User: The target is pyrimidine/purine nucleoside phosphorylase from Pseudomonadota.

Target sequence: MSTQFDQVSVVKKANVYFDGKCVSHTVLLADGTRKSVGVILPSSLRFSTGAPEVMELLEGRCRVKLAGQSEWTEYQGGQSFEAPGNSHFDIETLETLHYVCHFA

Starting minibinder sequence: SKKEIIRLVKKLSPEQKKAAKFIVKLIKNGKLDTDMNVIAQEIQKQEKKDPKLGKQLEKNKKLYQKIDFNKKAFKLLYKLLFQ

Structure prediction before any mutation:
Amino acid sequence: MSTQFDQVSVVKKANVYFDGKCVSHTVLLADGTRKSVGVILPSSLRFSTGAPEVMELLEGRCRVKLAGQSEWTEYQGGQSFEAPGNSHFDIETLETLHYVCHFA
Amino acid sequence: SKKEIIRLVKKLSPEQKKAAKFIVKLIKNGKLDTDMNVIAQEIQKQEKKDPKLGKQLEKNKKLYQKIDFNKKAFKLLYKLLFQ
């Protein structure tokens, strides 16, 4: 699996959420596809979704609860989870997560 | 889609339109991003400062979700609110 994007545009202003607990940069692929590449520091956060997302975890362990679910699911580096659009998910981690967010 | 944004705007009360214009002006002026997580934080900030405005901003969440990282959707919303 590739560990990098090649020939992309990087939006210079970082996306900073929750007082710095989550920081990412938007990258734009040649075809205009948008991705976010970032980190989530140890925290318990709720993210809102517009488009559906696939969260690819590169490193770290966390647990995730999607809207409407009662149970948490654990994930770690090398795994991905899907979040529905127009919704939210809760994510909790005790270590820094490294991630790529893919938008549908 | 364009049709969904048009339907959402047509359903807005006058108070909801004022609230939508407030957010859209911040985005137009470069003071707020078309990012649902950033918009949600701004709504929470406004609710503490002005509870009436905050309540109307909360009612418009579906509209802001449609413009999340979407320049075309934002331009349409701006046009519909300020036509």
């Amino acid at each position: 699996m590739s560990t990098q994007f090649d020939q992309v545009s990087v939006v210079k202003k970082a996306n900073v959420y929750f007082d710095g607990k989550c920081v990412s940069h938007t990258v734009l692929l040649a075809d205009g596809t948008r991705k976010s590449v970032g980190v989530i520091l140890p925290s318990s956060l709720r993210f809102s979704t517009g488009a559906p997302e696939v969260m690819e975890l590169l490193e770290g362990r966390c647990r995730v609860k999607l809207a409407g679910q009662s149970e948490w699911t654990e994930y770690q580096g090398g795994q991905s989870f899907e979040a529905p659009g127009n919704s939210h998910f809760d994510i909790e981690t005790l270590e820094t997560l490294h991630y790529v967010c893919h938008f549908a | 889609s364009k049709k969904e944004i048009i339907r959402l705007v047509k359903k807005l009360s006058p108070e909801q339109k004022k609230a939508a214009k407030f957010i859209v002006k911040l985005i137009k002026n470069g003071k707020l991003d078309t990012d649902m997580n950033v918009i949600a934080q701004e709504i929470q900030k406004q609710e503490k400062k002005d509870p009436k405005l905050g309540k109307q901003l909360e009612k418009n969440k579906k509209l802001y979700q449609k413009i999340d990282f979407n320049k075309k959707a934002f331009k349409l919303l701006y046009k519909l609110l300020f036509q």

Model: Nothing here comes from an assay; every structure and every effect on binding is a model's prediction.

User: What does changing the binder's Met36 to Phe do?

Model: It is predicted to diminish binding. In the parent, the best design so far, Met36 sits in helix 3 and grazes the target's Ser48. Phe is bulkier and more rigid, but the candidate has no reliable placement on the target, so the cause is unclear.

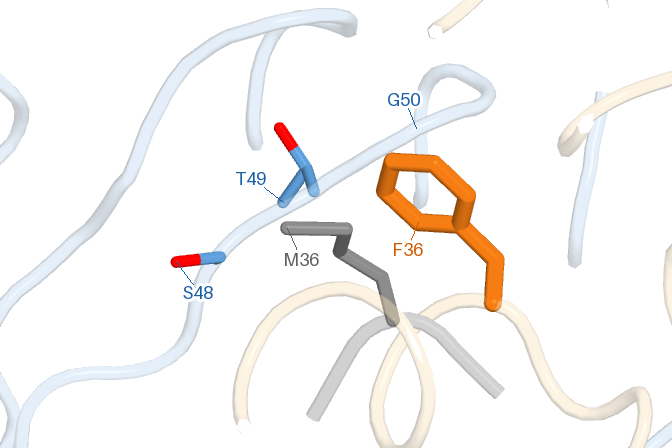
Met36 to Phe near the target's Ser48, Thr49 and Gly50, with the old side chain gray, the new one orange and target residues blue. Throughout, dashed lines are the polar contacts of just the one model drawn; some don't hold up in repeat predictions, and the text doesn't count them.

User: What about Lys66 to Glu, Asp68 to Asn and Phe69 to Lys?

Model: Together they are predicted to diminish binding. Lys66, in helix 4, has no lasting contact, while in the following loop Asp68 brushes the target's Arg34, Gly50 and Ala51, and Phe69 rests against Arg34. The candidate docks uncertainly, perhaps because Lys69 brings positive charge near that arginine.

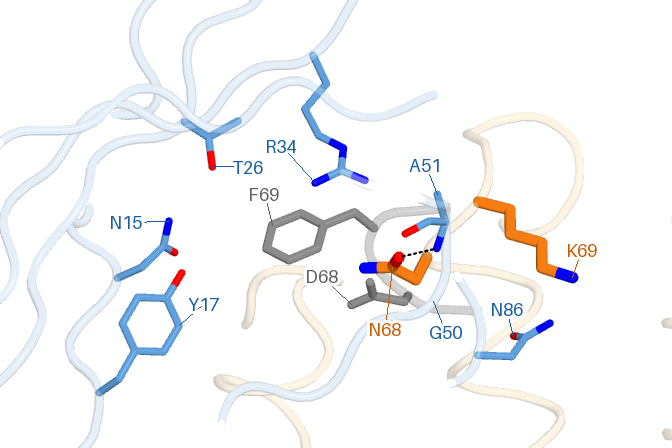
Asp68 to Asn and Phe69 to Lys, with the target's Tyr17, Thr26 and Arg34.

User: And Asp68 to Met with Phe69 to Asp?

Model: This pair is also expected to diminish binding, and leaves the pose unresolved. Asp69 could in principle pair with the target's Arg34, but it gives up the ring that lies against that residue, while Met68 removes a nearby negative charge.

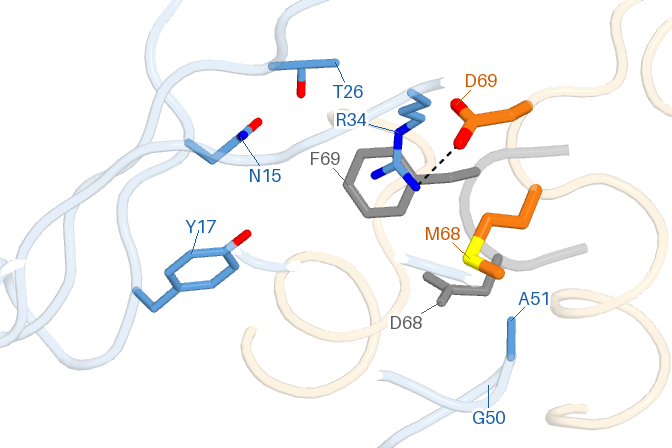
Phe69 to Asp and Asp68 to Met, with the target's Thr26, Arg34 and Gly50.

User: How do Lys66 to Ala and Phe69 to Leu fare?

Model: The prediction is diminished binding, without a dependable pose. Leu stays hydrophobic but lacks the flat face Phe offers the target's Arg34. That may matter, though Ala66 could share the blame.

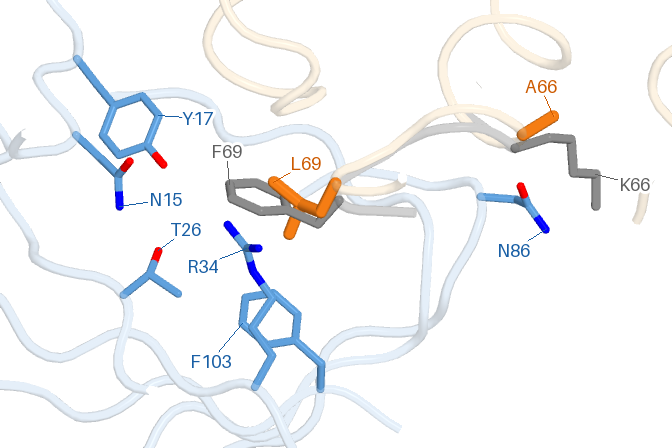
Phe69 to Leu and Lys66 to Ala, with the target's Thr26, Arg34 and Asn86.

User: What happens with Asp35 to Ser, Val38 to Asp and Asp68 to Gln?

Model: Predicted binding is diminished. In the parent, the loop residue Asp35 hydrogen-bonds to the target's Tyr17, and both it and Val38, in helix 3, lie against that tyrosine. A shorter Ser and a charged Asp may suit the ring poorly, but the candidate's placement is too uncertain to tell.

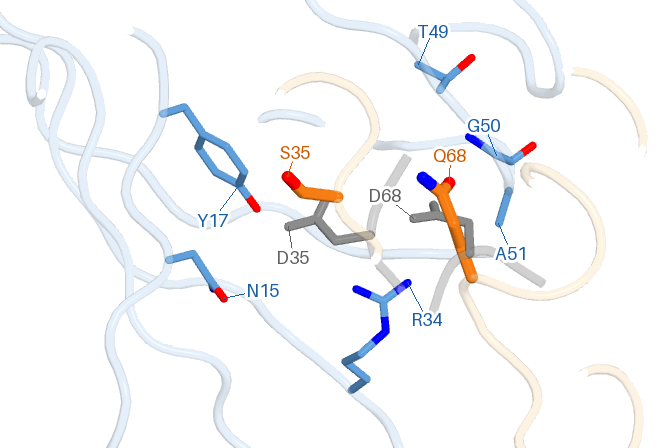
Asp68 to Gln and Asp35 to Ser, overlaid on the parent's pose, with the target's Tyr17 and Arg34.

User: And Ala40 to Ser, Gln65 to Lys and Phe69 to Lys?

Model: These are predicted to diminish binding, with no clear docking. Ala40, in helix 3, makes no stable contact, whereas Gln65, in helix 4, leans on the target's Asn86. Lys69 again swaps a ring for a positive charge near the target's Arg34, a plausible liability.

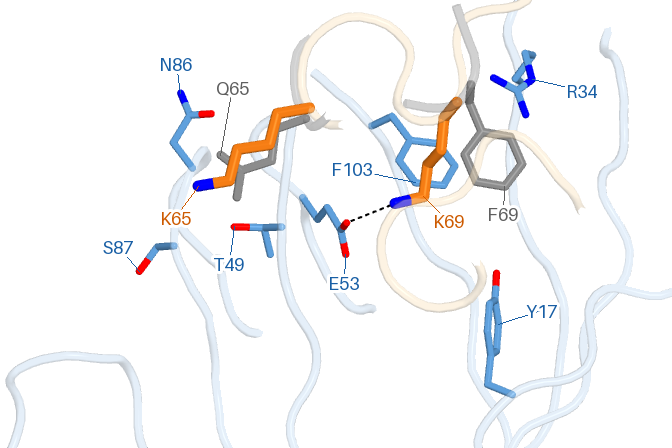
Phe69 to Lys and Gln65 to Lys, with the target's Arg34 and Asn86.

User: What of Asp33 to Trp, Gln41 to Gly and Phe69 to Gln?

Model: The model expects them to diminish binding and finds no convincing pose. Trp cannot replace the salt bridge from the loop residue Asp33 to the target's Lys13. Gly may loosen helix 3, where Gln41 skims the target's Tyr17 and Phe18, and position 69 loses its ring too.

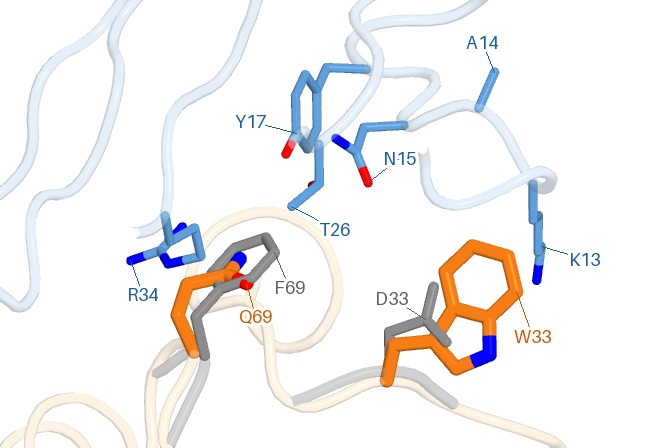
Asp33 to Trp and Phe69 to Gln, overlaid on the parent's pose, with the target's Lys13 and Arg34.

User: What about Asp33 to Glu with Val38 to Ala?

Model: Predicted binding is essentially unchanged, and the starting design remains the parent. Glu keeps a charge suited to the target's Lys13, and Ala leaves a small nonpolar group for its Tyr17. Both changes are mild, though the pose is too doubtful to confirm either contact.

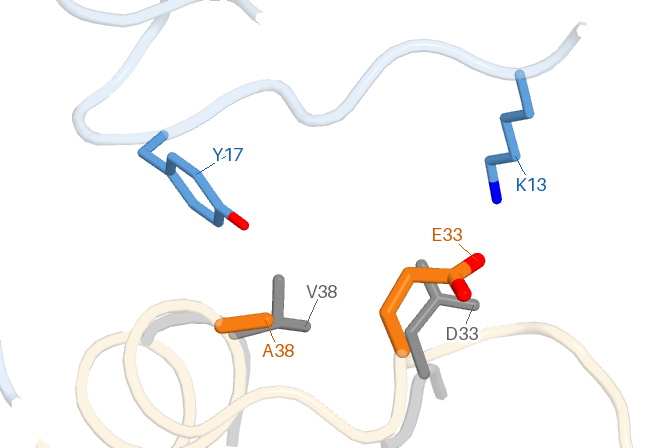
Asp33 to Glu and Val38 to Ala, with the target's Lys13 and Tyr17.

User: And Met36 to Phe, Val38 to Ala and Gln41 to Glu?

Model: This combination is predicted to boost binding and becomes the parent. Phe36 spreads across the target's Ser48, Thr49 and Gly50. Ala38 hardly reaches the target's Tyr17, while Glu41 settles against Tyr17 and Phe18 and hydrogen-bonds to the Phe18 backbone. Elsewhere, Phe69 gains contact with the target's Val11, Thr26 and Leu28, and the binder's Asn37 loses its hydrogen bond to the Ser48 backbone. Since Phe36 alone fares worse, any benefit from it seems to need its companions.

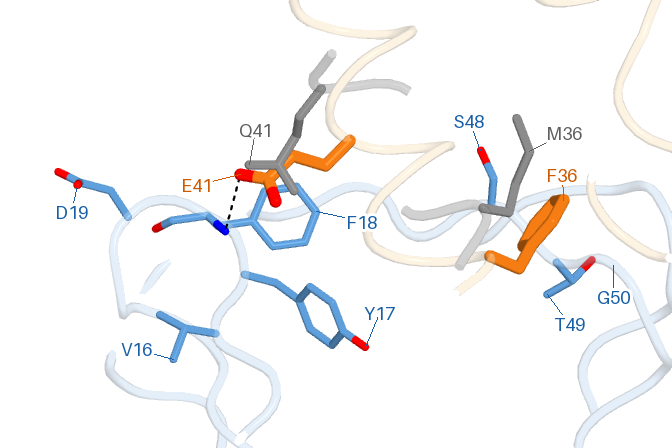
Gln41 to Glu and Met36 to Phe, with the target's Tyr17, Phe18, Ser48, Thr49 and Gly50.

User: What do Lys61 to Leu and Lys62 to Pro do in helix 4?

Model: They are predicted to boost binding, and both are kept. Leu61 trades lysine's hydrogen bond to the target's Ser48 for a glancing touch, and Pro62, like Lys62, only brushes the target's Asn86. Phe69 also loses its newly gained contacts, so the contacts don't explain the gain.

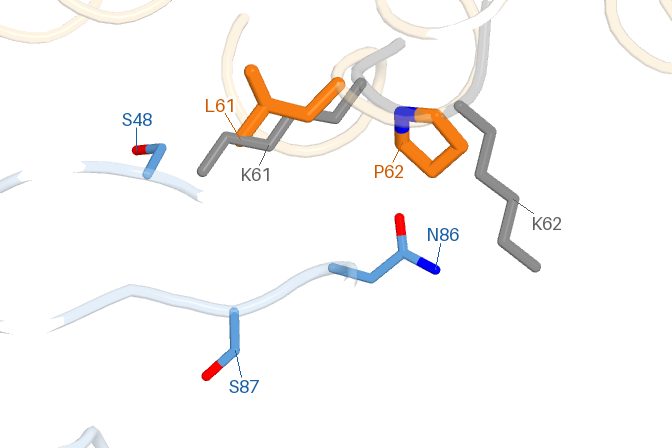
Lys61 to Leu and Lys62 to Pro, with the target's Ser48 and Asn86.

User: How about Leu61 to Trp with Gln65 to Arg?

Model: The pair is predicted to diminish binding sharply. Trp61 just reaches the target's Ser48 and Asn86. Arg65 keeps the contact Gln65 now has with the target's Gly50 and adds a hydrogen bond to Asn86, while Phe69 recovers its wider contacts. These additions don't account for the loss, though the larger side chains may crowd helix 4.

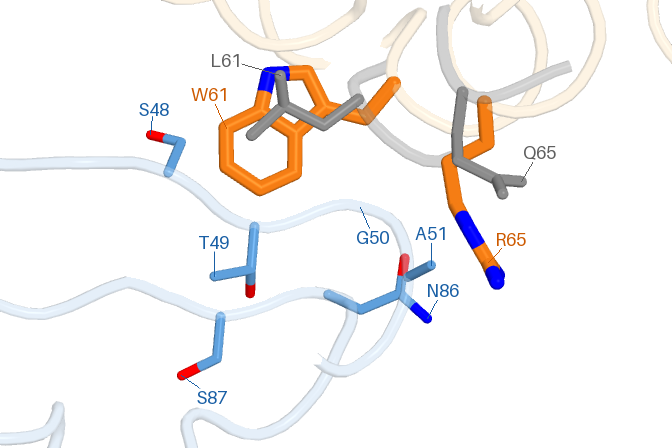
Gln65 to Arg and Leu61 to Trp, with the target's Ser48, Gly50 and Asn86.

User: And Phe36 to Tyr, Asn37 to Asp and Leu61 to Val?

Model: Binding is expected to diminish greatly, and the pose becomes unreliable. Tyr adds a hydroxyl to the ring covering the target's Ser48 to Gly50, Asp puts a charge where Asn37 meets its Tyr17, and Val shortens the reach toward Ser48. Any could be responsible.

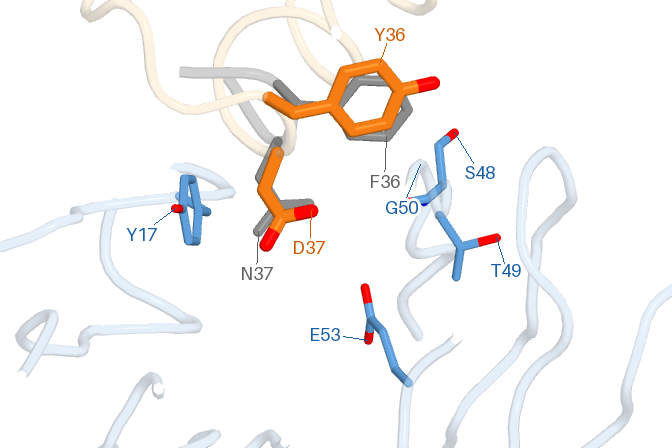
Phe36 to Tyr and Asn37 to Asp, with the target's Tyr17, Ser48, Thr49 and Gly50.

User: What about Phe36 to Asp with Gln44 to Arg?

Model: These are predicted to diminish binding steeply, leaving no trustworthy pose. Asp cannot cover the surface that Phe36 does. Gln44, in helix 3, hydrogen-bonds to the backbone of the target's Arg46, where another arginine might be repelled.

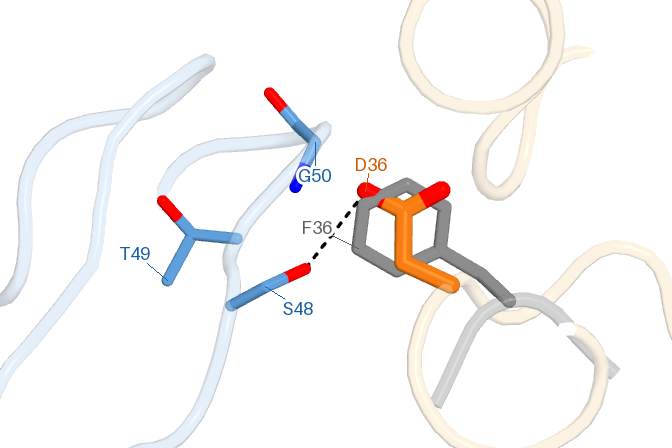
Phe36 to Asp, with the target's Ser48, Thr49 and Gly50.

User: And Ile43 to Val with Gln65 to Ser?

Model: A boost in binding is predicted, and both changes carry forward. Position 43, in helix 3, has no persistent target contact either way. Ser65 still lies against the target's Gly50, and Asp33 regains its salt bridge to the target's Lys13. Smaller side chains may let the binder seat better, though neither change is isolated.

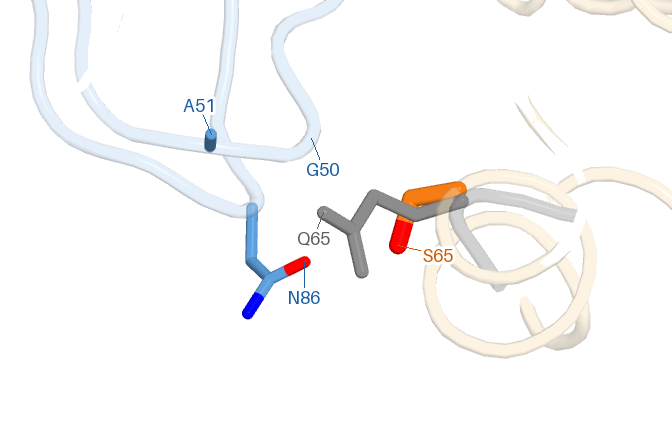
Gln65 to Ser, with the target's Gly50, Ala51 and Asn86.

User: What does Leu61 to Phe do alone?

Model: It is predicted to diminish binding greatly, although Phe presses against the target's Ser48 where Leu only grazes it. Together with the Trp candidate, this suggests that an aromatic ring fits poorly here.

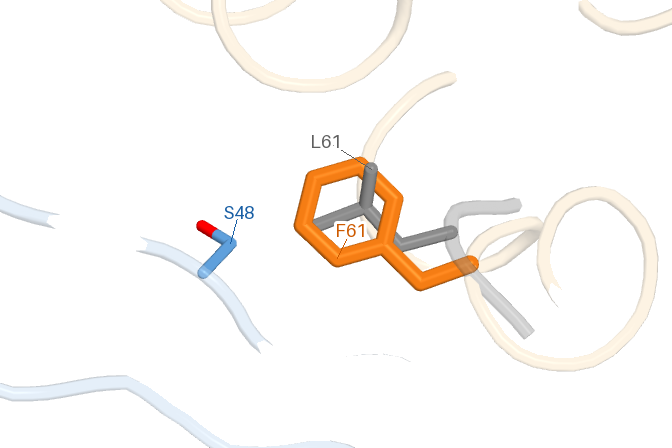
Leu61 to Phe, with the target's Ser48.

User: And Thr34 to Ile?

Model: This change is predicted to boost binding and joins the parent. Neither side chain at this loop position holds a target contact, but Phe69 gains contact with the target's Val11 and Leu28. The effect looks indirect, perhaps from the more hydrophobic Ile steadying the binder's fold.

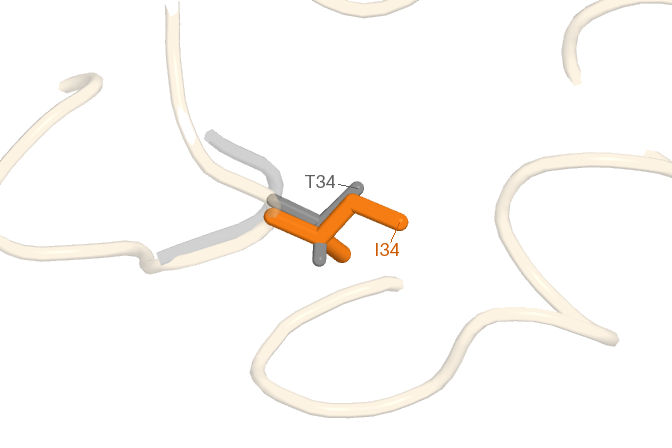
Thr34 to Ile, with no target residue near enough to be drawn.

User: What about Ala38 to Ser with Phe69 to Met?

Model: The model expects them to diminish binding substantially. Ser38 skims the target's Tyr17 much as Ala does. Met69 keeps contact with the target's Thr26 and Arg34 but loses Val11 and Leu28. The missing ring is a likely cause, though Ser38 may contribute.

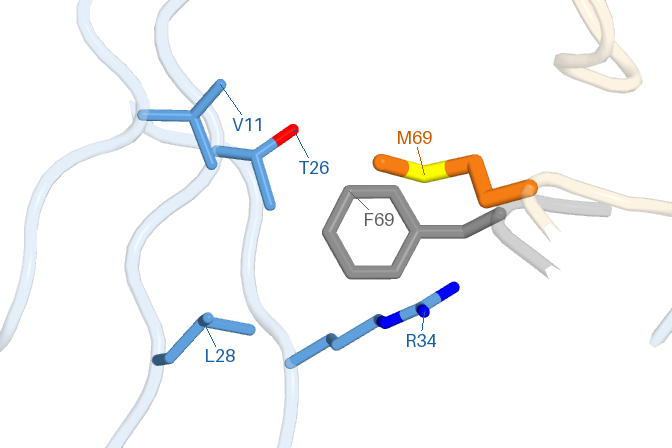
Phe69 to Met, with the target's Val11, Thr26, Leu28 and Arg34.

User: Which design comes out best overall?

Model: The parent that adds Ile34, which also carries Phe36, Ala38, Glu41, Val43, Leu61, Pro62 and Ser65. It is predicted to bind far better than the start, with a confidently modelled interface.

Final sequence: SKKEIIRLVKKLSPEQKKAAKFIVKLIKNGKLDIDFNAIAEEVQKQEKKDPKLGKQLEKNLPLYSKIDFNKKAFKLLYKLLFQ

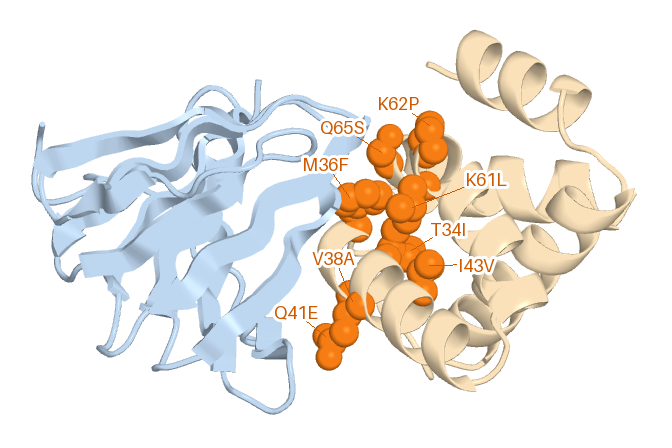
The final complex, with the target pale blue, the binder pale orange and side chains that differ from the start as orange spheres.

User: What does this target want from a binder?

Model: The predictions favor Phe69 against the target's Val11, Thr26, Leu28 and Arg34, and Phe36, in the company of Ala38 and Glu41, over its Ser48 to Gly50. Polar side chains at binder positions 35, 37 and 41 gather around the target's Tyr17, with Asp35 hydrogen-bonding to it. Glu41 and Gln44 hydrogen-bond to the target's backbone at Phe18 and Arg46, while the acidic Asp33 and Asp68 pair with its Lys13 and Arg34.

On helix 4 they favor modest side chains: Leu61, Pro62 against the target's Asn86, and Ser65 against its Gly50. Hydrophobic Ile34 appears to help indirectly. They disfavor aromatic bulk at 61 and, with less certainty because other changes came along, Arg at 44 or 65, Tyr or Asp at 36, and any tested replacement for Phe69.